The target is an inner membrane protein, from Alphaproteobacteria, that forms a channel for type IV secretion of the T-DNA complex; the sequence shown may be only one of its domains.

Target sequence: MAALTPLKTVEPFVIRVDRATGAVDVARGLSAESGPVQYEEAVSKYFLARYVRAREGYLDAAARENFRLVSILSGPEAQQRWAEQFRGTNPSSPQNLYGPQAEAVASIRTVAFINPEVATVRYRLTVRRAHQSEQSDWIATIRFAYSRAPLTEADRLLNPLGFQVLSYRSDPEVIP

Starting binder, a nanobody numbered sequentially rather than by an antibody scheme: EVQLVESGGGLVQAGGSLRLSCVASGITIENSLMAWYRQPPGNERDWVATILLKATNYADSVKGRFTVSRDNAKNTLYLQMNSLEPEDTATYYCWDFDSRIWGQGTLVTVSS

Co-folded model of the target and the binder:
């Protein structure tokens, strides 16, 4: 039985990770063993929270910047779905649902990991319209990974570790 | 009201070393995603290094020569630059990803 002799070493694959994104050093810092690029949970919590705040919050003056941030933190398929959702001709888009006079703020309550690639993010959405404020509780289920693909300089300013949301779904949280 | 203040730049001979500092106020750097950038004379800003918690990352041109670190008690980000070369001449900036704030920069000049 020699099929699993030491053909698997960690060092060669780590060395080939894109140096422009810096995944090489980060991979060495997080794993001394073989496997996909993974970071400690606190690193993923940072990006997951940033993603949910940008995606679920709304302020008209910042809408373009938040659209770009969510896009840069998304993998290609999720990015396409986000762009379709955010399209101005979509009556359900955030800019059409909220408009210039409303504000939505997503306040992160918890980030919990189901496994190294899937997290749940519980957040409270506060929507303010004129002199009224409404709150609702939500749970986002997010599959994510870290890409080794090269980044443009502009993208690196927002996503230096190659964080990517691969699928995203948010549901109302029922609290007894 | 995030403020980042870089220091430690100066004139140095090729092969020398410098340590840059970036003192932060308005944020706690321990949990912040932060980076060093540099702008060579007449050029655009280039990424140098990134740090978040224990994760660090470097541009190929400085890897092995530069080290990013922080001192949480002083709320200060550092860039240790060794084996400096004339092409390292630039104004060096620290960057905070969350607030999207730059410092004012510190000039490093490396003479041959």
């Amino acid at each position: 039985m020699a099929a699993l002799t030491p053909l698997k070493t960690v060092e060669p694959f780590v060395i080939r990770v894109d140096r422009a994104t810096g995944a090489v050093d980060v991979a060495r810092g997080l794993s001394a063993e073989s496997g996909p690029v993974q970071y400690e949970e606190a690193v993923s919590k940072y990006f997951l929270a940033r993603y949910v705040r940008a995606r679920e919050g709304y302020l008209d003056a910042a809408a373009r910047e938040n659209f770009r941030l969510v896009s840069i933190l998304s993998g290609p398929e999720a990015q396409q779905r986000w762009a379709e959702q955010f399209r101005g001709t979509n009556p359900s888009s955030p800019q059409n649902l909220y408009g210039p006079q409303a504000e939505a703020v997503a306040s992160i309550r918890t980030v919990a990991f189901i496994n190294p690639e899937v997290a749940t993010v519980r957040y409270r959405l506060t929507v303010r319209r004129a002199h009224q404020s409404e709150q609702s509780d939500w749970i986002a289920t997010i599959r994510f990974a870290y890409s080794r693909a090269p980044l443009t300089e502009a993208d690196r300013l927002l996503n230096p570790l190659g964080f990517q949301v691969l699928s995203y779904r948010s549901d109302p949280e029922v609290i007894p | 009201e995030v403020q980042l203040v870089e220091s430690g730049g100066g004139l140095v001979q090729a092969g020398g070393s410098l340590r840059l500092s970036c003192v932060a106020s308005g944020i706690t750097i321990e949990n912040s995603l932060m980076a060093w950038y540099r702008q060579p004379p007449g050029n655009e800003r280039d990424w140098v290094a990134t740090i978040l918690l224990k994760a660090t990352n470097y541009a190929d041109s400085v890897k092995g020569r530069f080290t990013v670190s922080r001192d949480n008690a002083k709320n200060t980000l550092y860039l240790q630059m060794n084996s400096l070369e004339p092409e390292d001449t630039a104004t060096y900036y620290c960057w905070d990803f969350d607030s999207r704030i730059w410092g004012q920069g510190t000039l490093v000049t490396v003479s041959s």

Every structure described here, and the direction of every binding change, was computed and has not been confirmed by measurement.

Step 1 made the substitution A55S in CDR2 of the binder. It was predicted to impair binding strongly, so the starting sequence remained the parent sequence. In the parent, A55 sat against the target's Y39, a loop residue. With S55, the modelling gave no trustworthy placement of the binder. Serine is barely larger than alanine but brings a polar hydroxyl, which may suit the face of an aromatic ring less well. Even so, one contact hardly accounts for so large a loss.

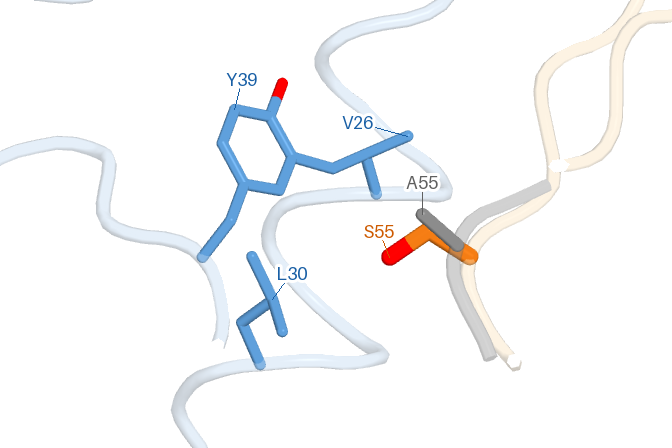
The substitution A55S, laid onto the parent's pose, near the target's V26, L30 and Y39, with the old side chain in gray, the new one in orange and the target's residues in blue. Only one of the repeated predictions is pictured each time, with dashes for its possible hydrogen bonds; a bond that most other predictions lack is treated as absent in the text.

Step 2 made the substitution N57I, also in CDR2. This one was predicted to improve binding, and it was carried forward into a new parent sequence. N57 had only grazed the target's D25, V26 and P160. I57 packed against the target's L161 instead, and the binder settled into a somewhat different pose. A likely reason is that a greasy side chain gains more beside leucine than a polar asparagine does from loose contacts.

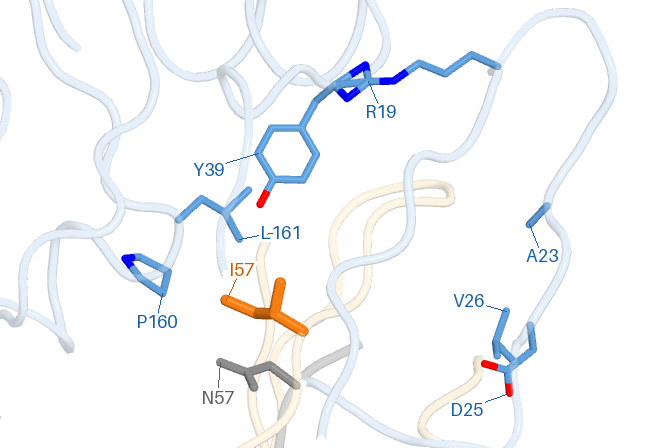
The substitution N57I near the target's R19, A23, D25, V26, Y39, P160 and L161.

Step 3 made the substitution R100G in CDR3. Binding was predicted to be strongly impaired, and the parent sequence stayed as it was. In the shifted pose of the parent, R100 formed a salt bridge with the target's E65 and packed on the target's L158, although it also lay close to the like-charged R50 of the target. Glycine has no side chain with which to do any of this, and no dependable pose emerged. The loss of the positive charge opposite E65 is the probable cause.

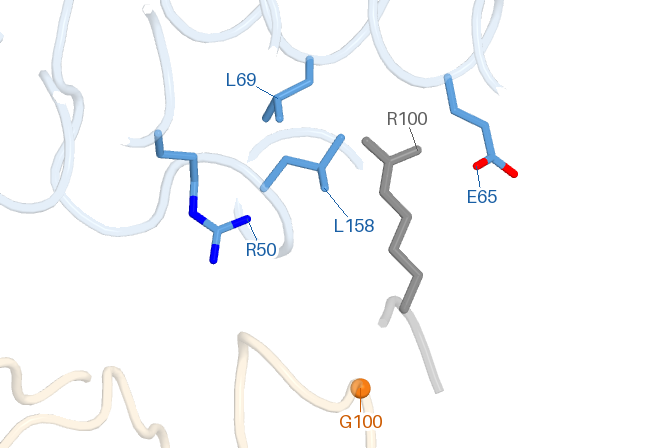
The substitution R100G near the target's R50, E65, L69 and L158.

Step 4 made the substitution L33P in CDR1. It was predicted to impair binding strongly and was dropped. L33 packed against three target residues at once: Y46 and F47 on a helix, and P160 in a loop. Once proline took its place, the complex could no longer be modelled with confidence. Proline is nonpolar too, so greasiness alone was evidently not enough; its rigid ring may have disturbed the shape of the CDR1 loop.

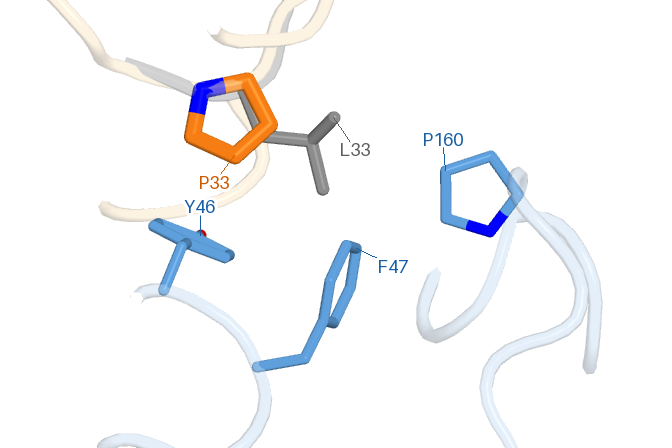
The substitution L33P, laid onto the parent's pose, near the target's Y46, F47 and P160.

Step 5 returned to position 55 with the substitution A55G. Again, binding was predicted to be strongly impaired, and the parent sequence was kept. The change removed only a methyl group, the part of A55 available to pack on the target's Y39, yet the predicted pose became unreliable. Losing that small nonpolar contact may have contributed, but the contacts do not explain why the effect was so large.

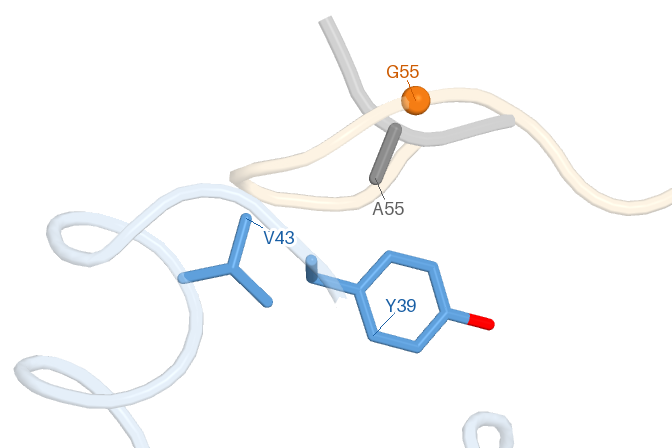
The substitution A55G, laid onto the parent's pose, near the target's Y39 and V43.

Step 6 made the substitution L33R. The prediction was a strong impairment of binding, so the parent sequence did not change. Here a long, positively charged side chain replaced the leucine that had packed on the target's Y46, F47 and P160, and the modelled placement was lost. Burying a charge among mostly nonpolar surfaces is costly, which is the simplest explanation.

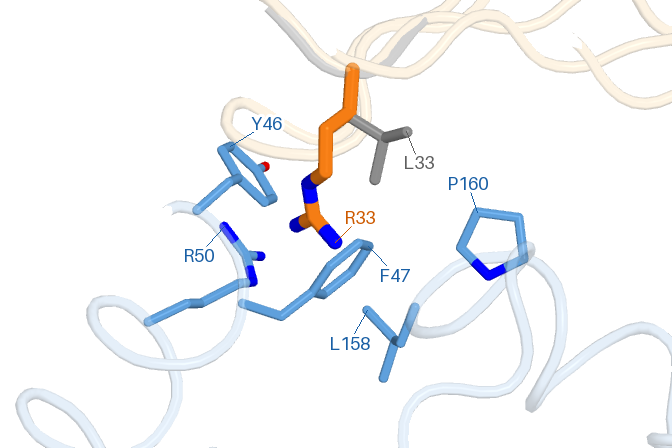
The substitution L33R, laid onto the parent's pose, near the target's Y46, F47, R50, L158 and P160.

Step 7 combined three substitutions: L53Q in CDR2, with D98N and R100L in CDR3. Together they were predicted to impair binding strongly, and none was retained. In the parent, L53 packed on the target's A42 and V43, D98 formed a salt bridge with the target's R50, and R100 formed one with the target's E65. The set thus removed one nonpolar contact and both charge pairings, and no firm pose was found. Losing the charges is a reasonable suspect, but the combination cannot show how much each change mattered.

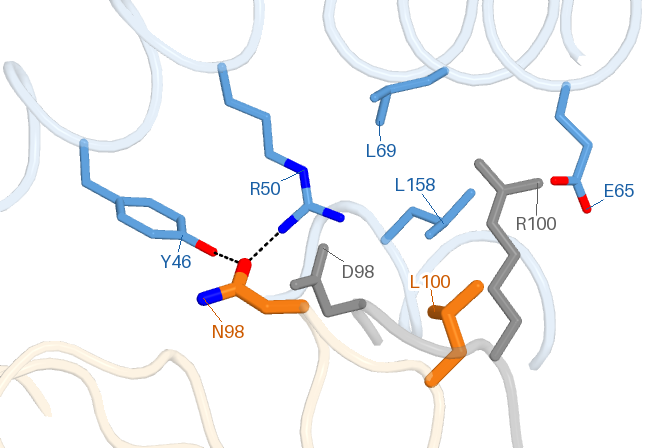
The substitutions R100L and D98N near the target's Y46, R50, E65, L69 and L158.

Step 8 made the substitution L52S in CDR2. It was predicted to impair binding strongly, leaving the parent sequence in place. L52 had packed on the target's V43 and Y46, which are neighbors on one helix. Serine is shorter and polar, and with it the binder had no convincing position on the target. The missing nonpolar bulk probably explains the result.

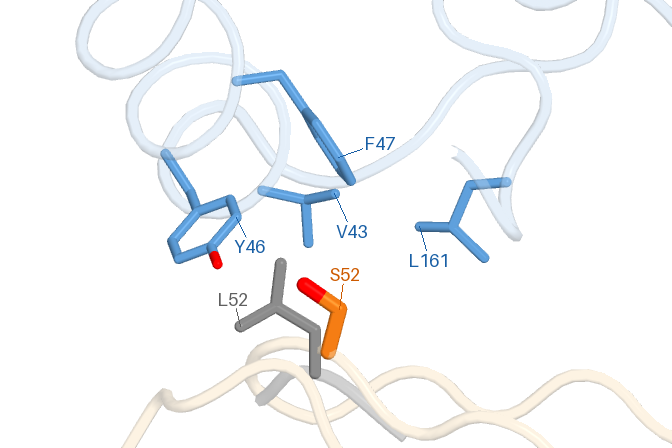
The substitution L52S, laid onto the parent's pose, near the target's V43, Y46, F47 and L161.

Step 9 made the substitution L33Y. This too was predicted to impair binding strongly, and the parent sequence stood. Tyrosine might have been expected to stack well beside the target's Y46, F47 and P160, but the prediction gave no stable arrangement. Its side chain is larger than leucine's and carries a hydroxyl, so it may simply not fit the space that L33 filled.

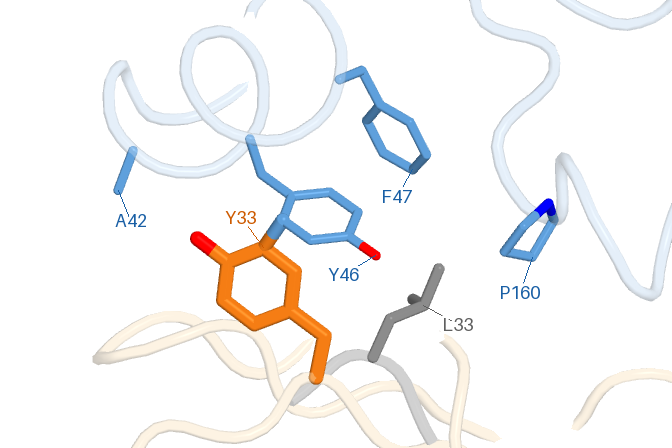
The substitution L33Y near the target's A42, Y46, F47 and P160.

Step 10 made the substitution N31L in CDR1. Binding was predicted to be essentially unchanged, and the substitution was not carried forward. Both N31 and L31 made only a glancing contact with the target's Y46. The pose moved a little, and the backbone of the binder's K54 gained a hydrogen bond to the target's E40, without a clear benefit overall. A residue this marginal to the interface probably has little influence on binding.

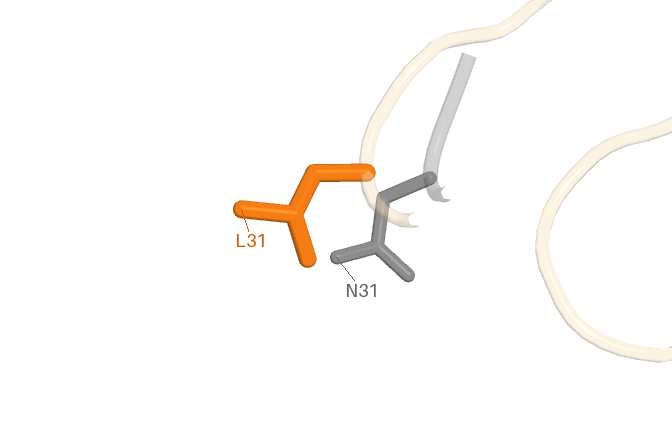
The substitution N31L, with no target residue close enough to be drawn.

Step 11 combined A55S and I57N in CDR2 with R100D in CDR3. The trio was predicted to impair binding strongly, so the parent sequence was kept. I57N undid the substitution adopted in step 2, giving up the packing on the target's L161. A55S had already failed alone, and R100D placed a negative charge where the parent had paired a positive one with the target's E65. Like charges repel, which offers one plausible reason, though the shares of the three changes cannot be separated.

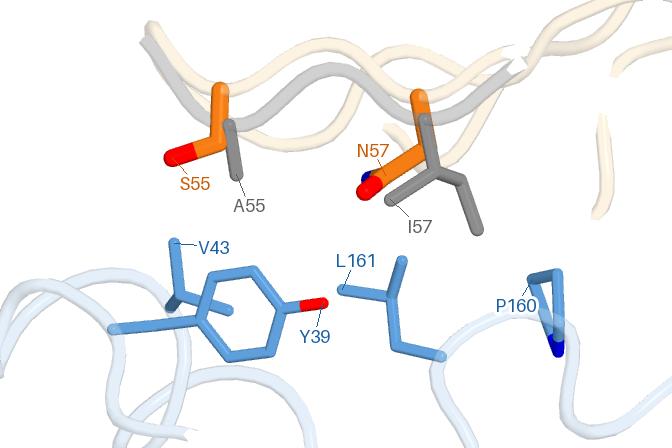
The substitutions I57N and A55S, laid onto the parent's pose, near the target's Y39, V43, P160 and L161.

Step 12 made the substitution T50I at the start of CDR2. It was predicted to impair binding strongly and went no further. T50 packed on the target's P160, a contact that isoleucine, being more greasy, might have been thought to strengthen. Instead the pose became uncertain. Isoleucine is somewhat bulkier than threonine, so a tight fit may be to blame, but the contacts do not settle the matter.

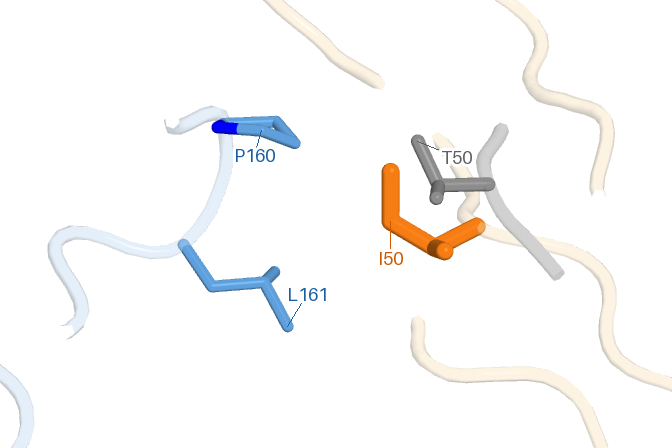
The substitution T50I near the target's P160 and L161.

Step 13 made the substitution R100N. As with glycine at this position, binding was predicted to be strongly impaired, and the parent sequence remained. Asparagine is polar but uncharged, and shorter than arginine, so it could not replace the salt bridge to the target's E65. The modelled complex again lost its definition. Polarity without a positive charge seems not to have been sufficient here.

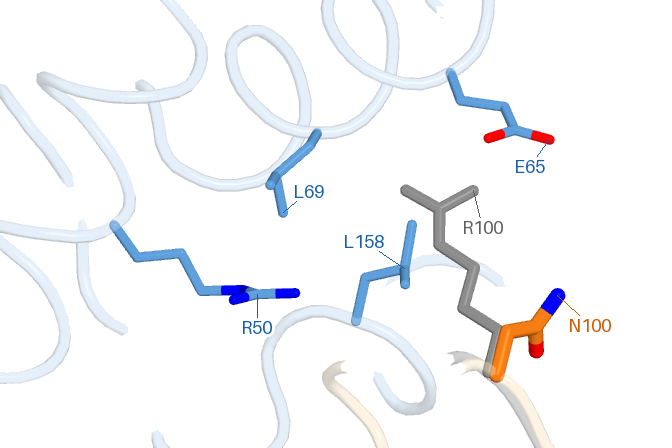
The substitution R100N near the target's R50, E65, L69 and L158.

Step 14 combined L33F in CDR1, L53M in CDR2 and R100S in CDR3. Together they were predicted to impair binding strongly, and the parent sequence was unchanged. The first two swapped one nonpolar side chain for another, at the positions facing the target's Y46, F47 and P160 and its A42 and V43. R100S removed the charge facing the target's E65. That last loss fits the outcomes of steps 3 and 13, but this combination does not isolate it.

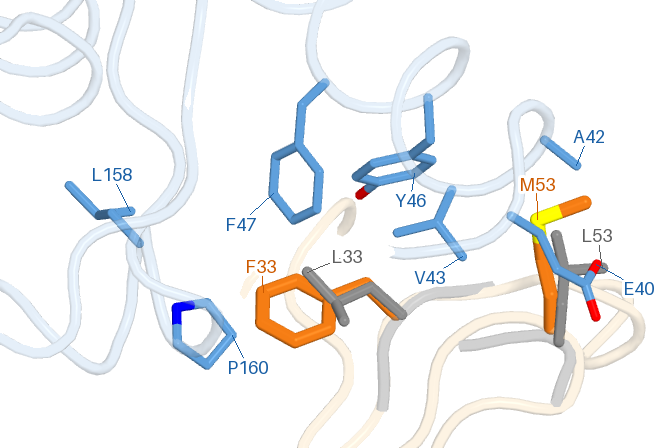
The substitutions L33F and L53M, laid onto the parent's pose, near the target's E40, A42, V43, Y46, F47, L158 and P160.

Step 15 combined L33Y in CDR1, A55L in CDR2 and W95I in CDR3. The prediction was a strong impairment of binding, and all three were set aside. W95 had packed on the target's L157 and used its side chain to hydrogen-bond to that residue's backbone; isoleucine cannot form such a bond. L33Y had already failed alone in step 9, so the result says little about A55L or W95I individually.

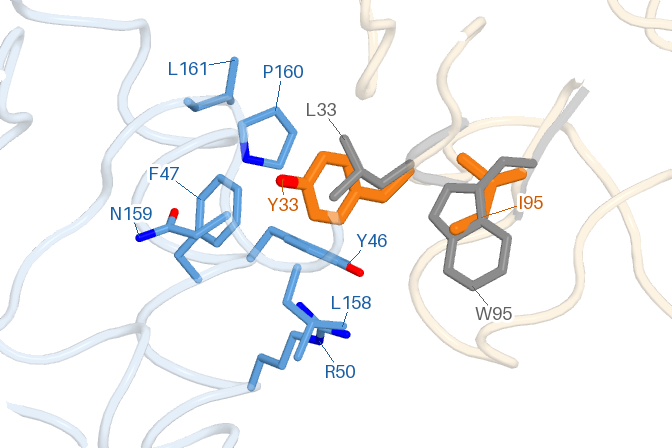
The substitutions L33Y and W95I near the target's Y46, F47, R50, L158, N159, P160 and L161.

Step 16 combined L53F and A55L in CDR2 with S99R in CDR3. This set was predicted to improve binding, and all three substitutions entered the new parent sequence. F53 still packed on the target's A42 and V43, as L53 had. L55 kept the contact with the target's Y39 and added V43 and L161, while position 99 had no steady contact before or after. The pose also shifted. The extra nonpolar contact at position 55 is a natural candidate for the gain, but the three changes were not tested separately.

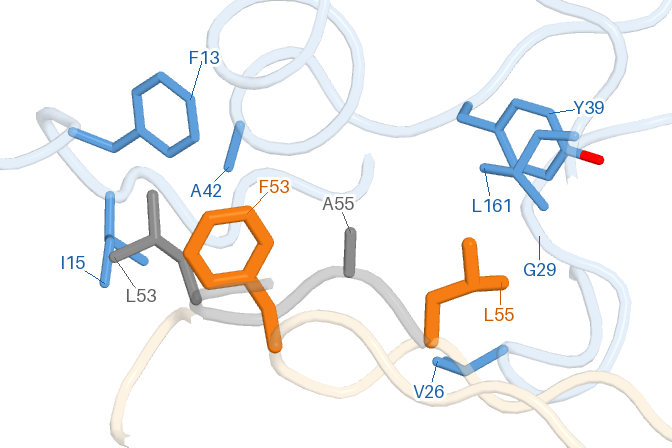
The substitutions A55L and L53F near the target's F13, I15, V26, G29, Y39, A42 and L161.

Step 17 made the substitution F97V in CDR3. It was predicted to improve binding and was carried forward, despite a shorter list of contacts. F97 had packed on the target's L157, L158 and P160, and its backbone had hydrogen-bonded to the target's R50. V97 kept only the packing on L158. The pose shifted: the binder's D98 no longer packed on the target's Y46, and R100 moved out of close range of the like-charged R50. Relief of that repulsion may have helped, but the contacts do not fully explain the gain.

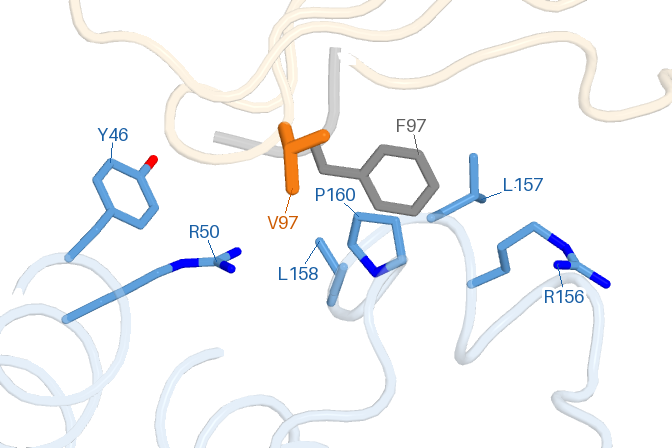
The substitution F97V near the target's Y46, R50, R156, L157, L158 and P160.

The sequence after step 17 was the overall best, predicted to bind far better than the starting design. It differs from the start by L53F, A55L, N57I, F97V and S99R.

Best design: EVQLVESGGGLVQAGGSLRLSCVASGITIENSLMAWYRQPPGNERDWVATILFKLTIYADSVKGRFTVSRDNAKNTLYLQMNSLEPEDTATYYCWDVDRRIWGQGTLVTVSS

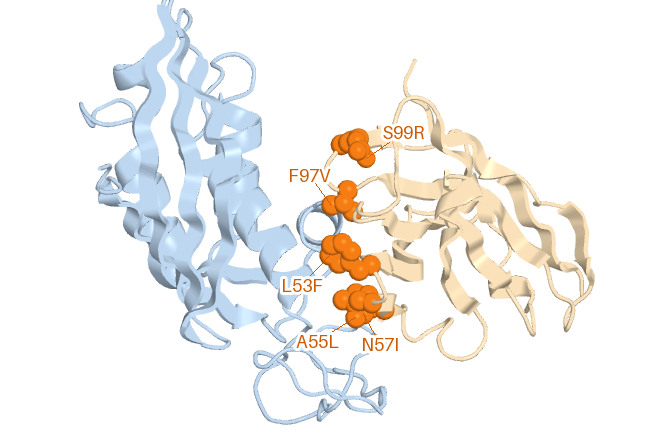
The whole final complex, with the target in pale blue, the binder in pale orange and the side chains that differ from the start as orange spheres.

What this target wants, as far as the predictions go, is a nonpolar CDR2 and CDR1 surface flanked by well-placed charges from CDR3. At position 33, they favor leucine against the target's Y46, F47 and P160; proline, arginine and tyrosine each failed alone. Position 52 needs nonpolar bulk against V43 and Y46, and serine should be avoided there. Position 57 favors isoleucine, which reaches L161. At position 50, threonine was preferred to isoleucine.

Position 55 did poorly with serine or glycine. Leucine belonged to one successful set and one failed set, so a larger nonpolar residue looks promising there but is unproven alone. Phenylalanine at position 53 carries the same doubt.

In CDR3, the predictions favor keeping R100, whose positive charge faces the target's E65: every design that replaced it fared much worse, with glycine and asparagine doing so alone. D98, paired with R50, and W95, bonded to the backbone of L157, also look worth keeping, though each was changed only in combination. Valine was favored over phenylalanine at position 97, a reminder that more contacts do not always mean stronger predicted binding.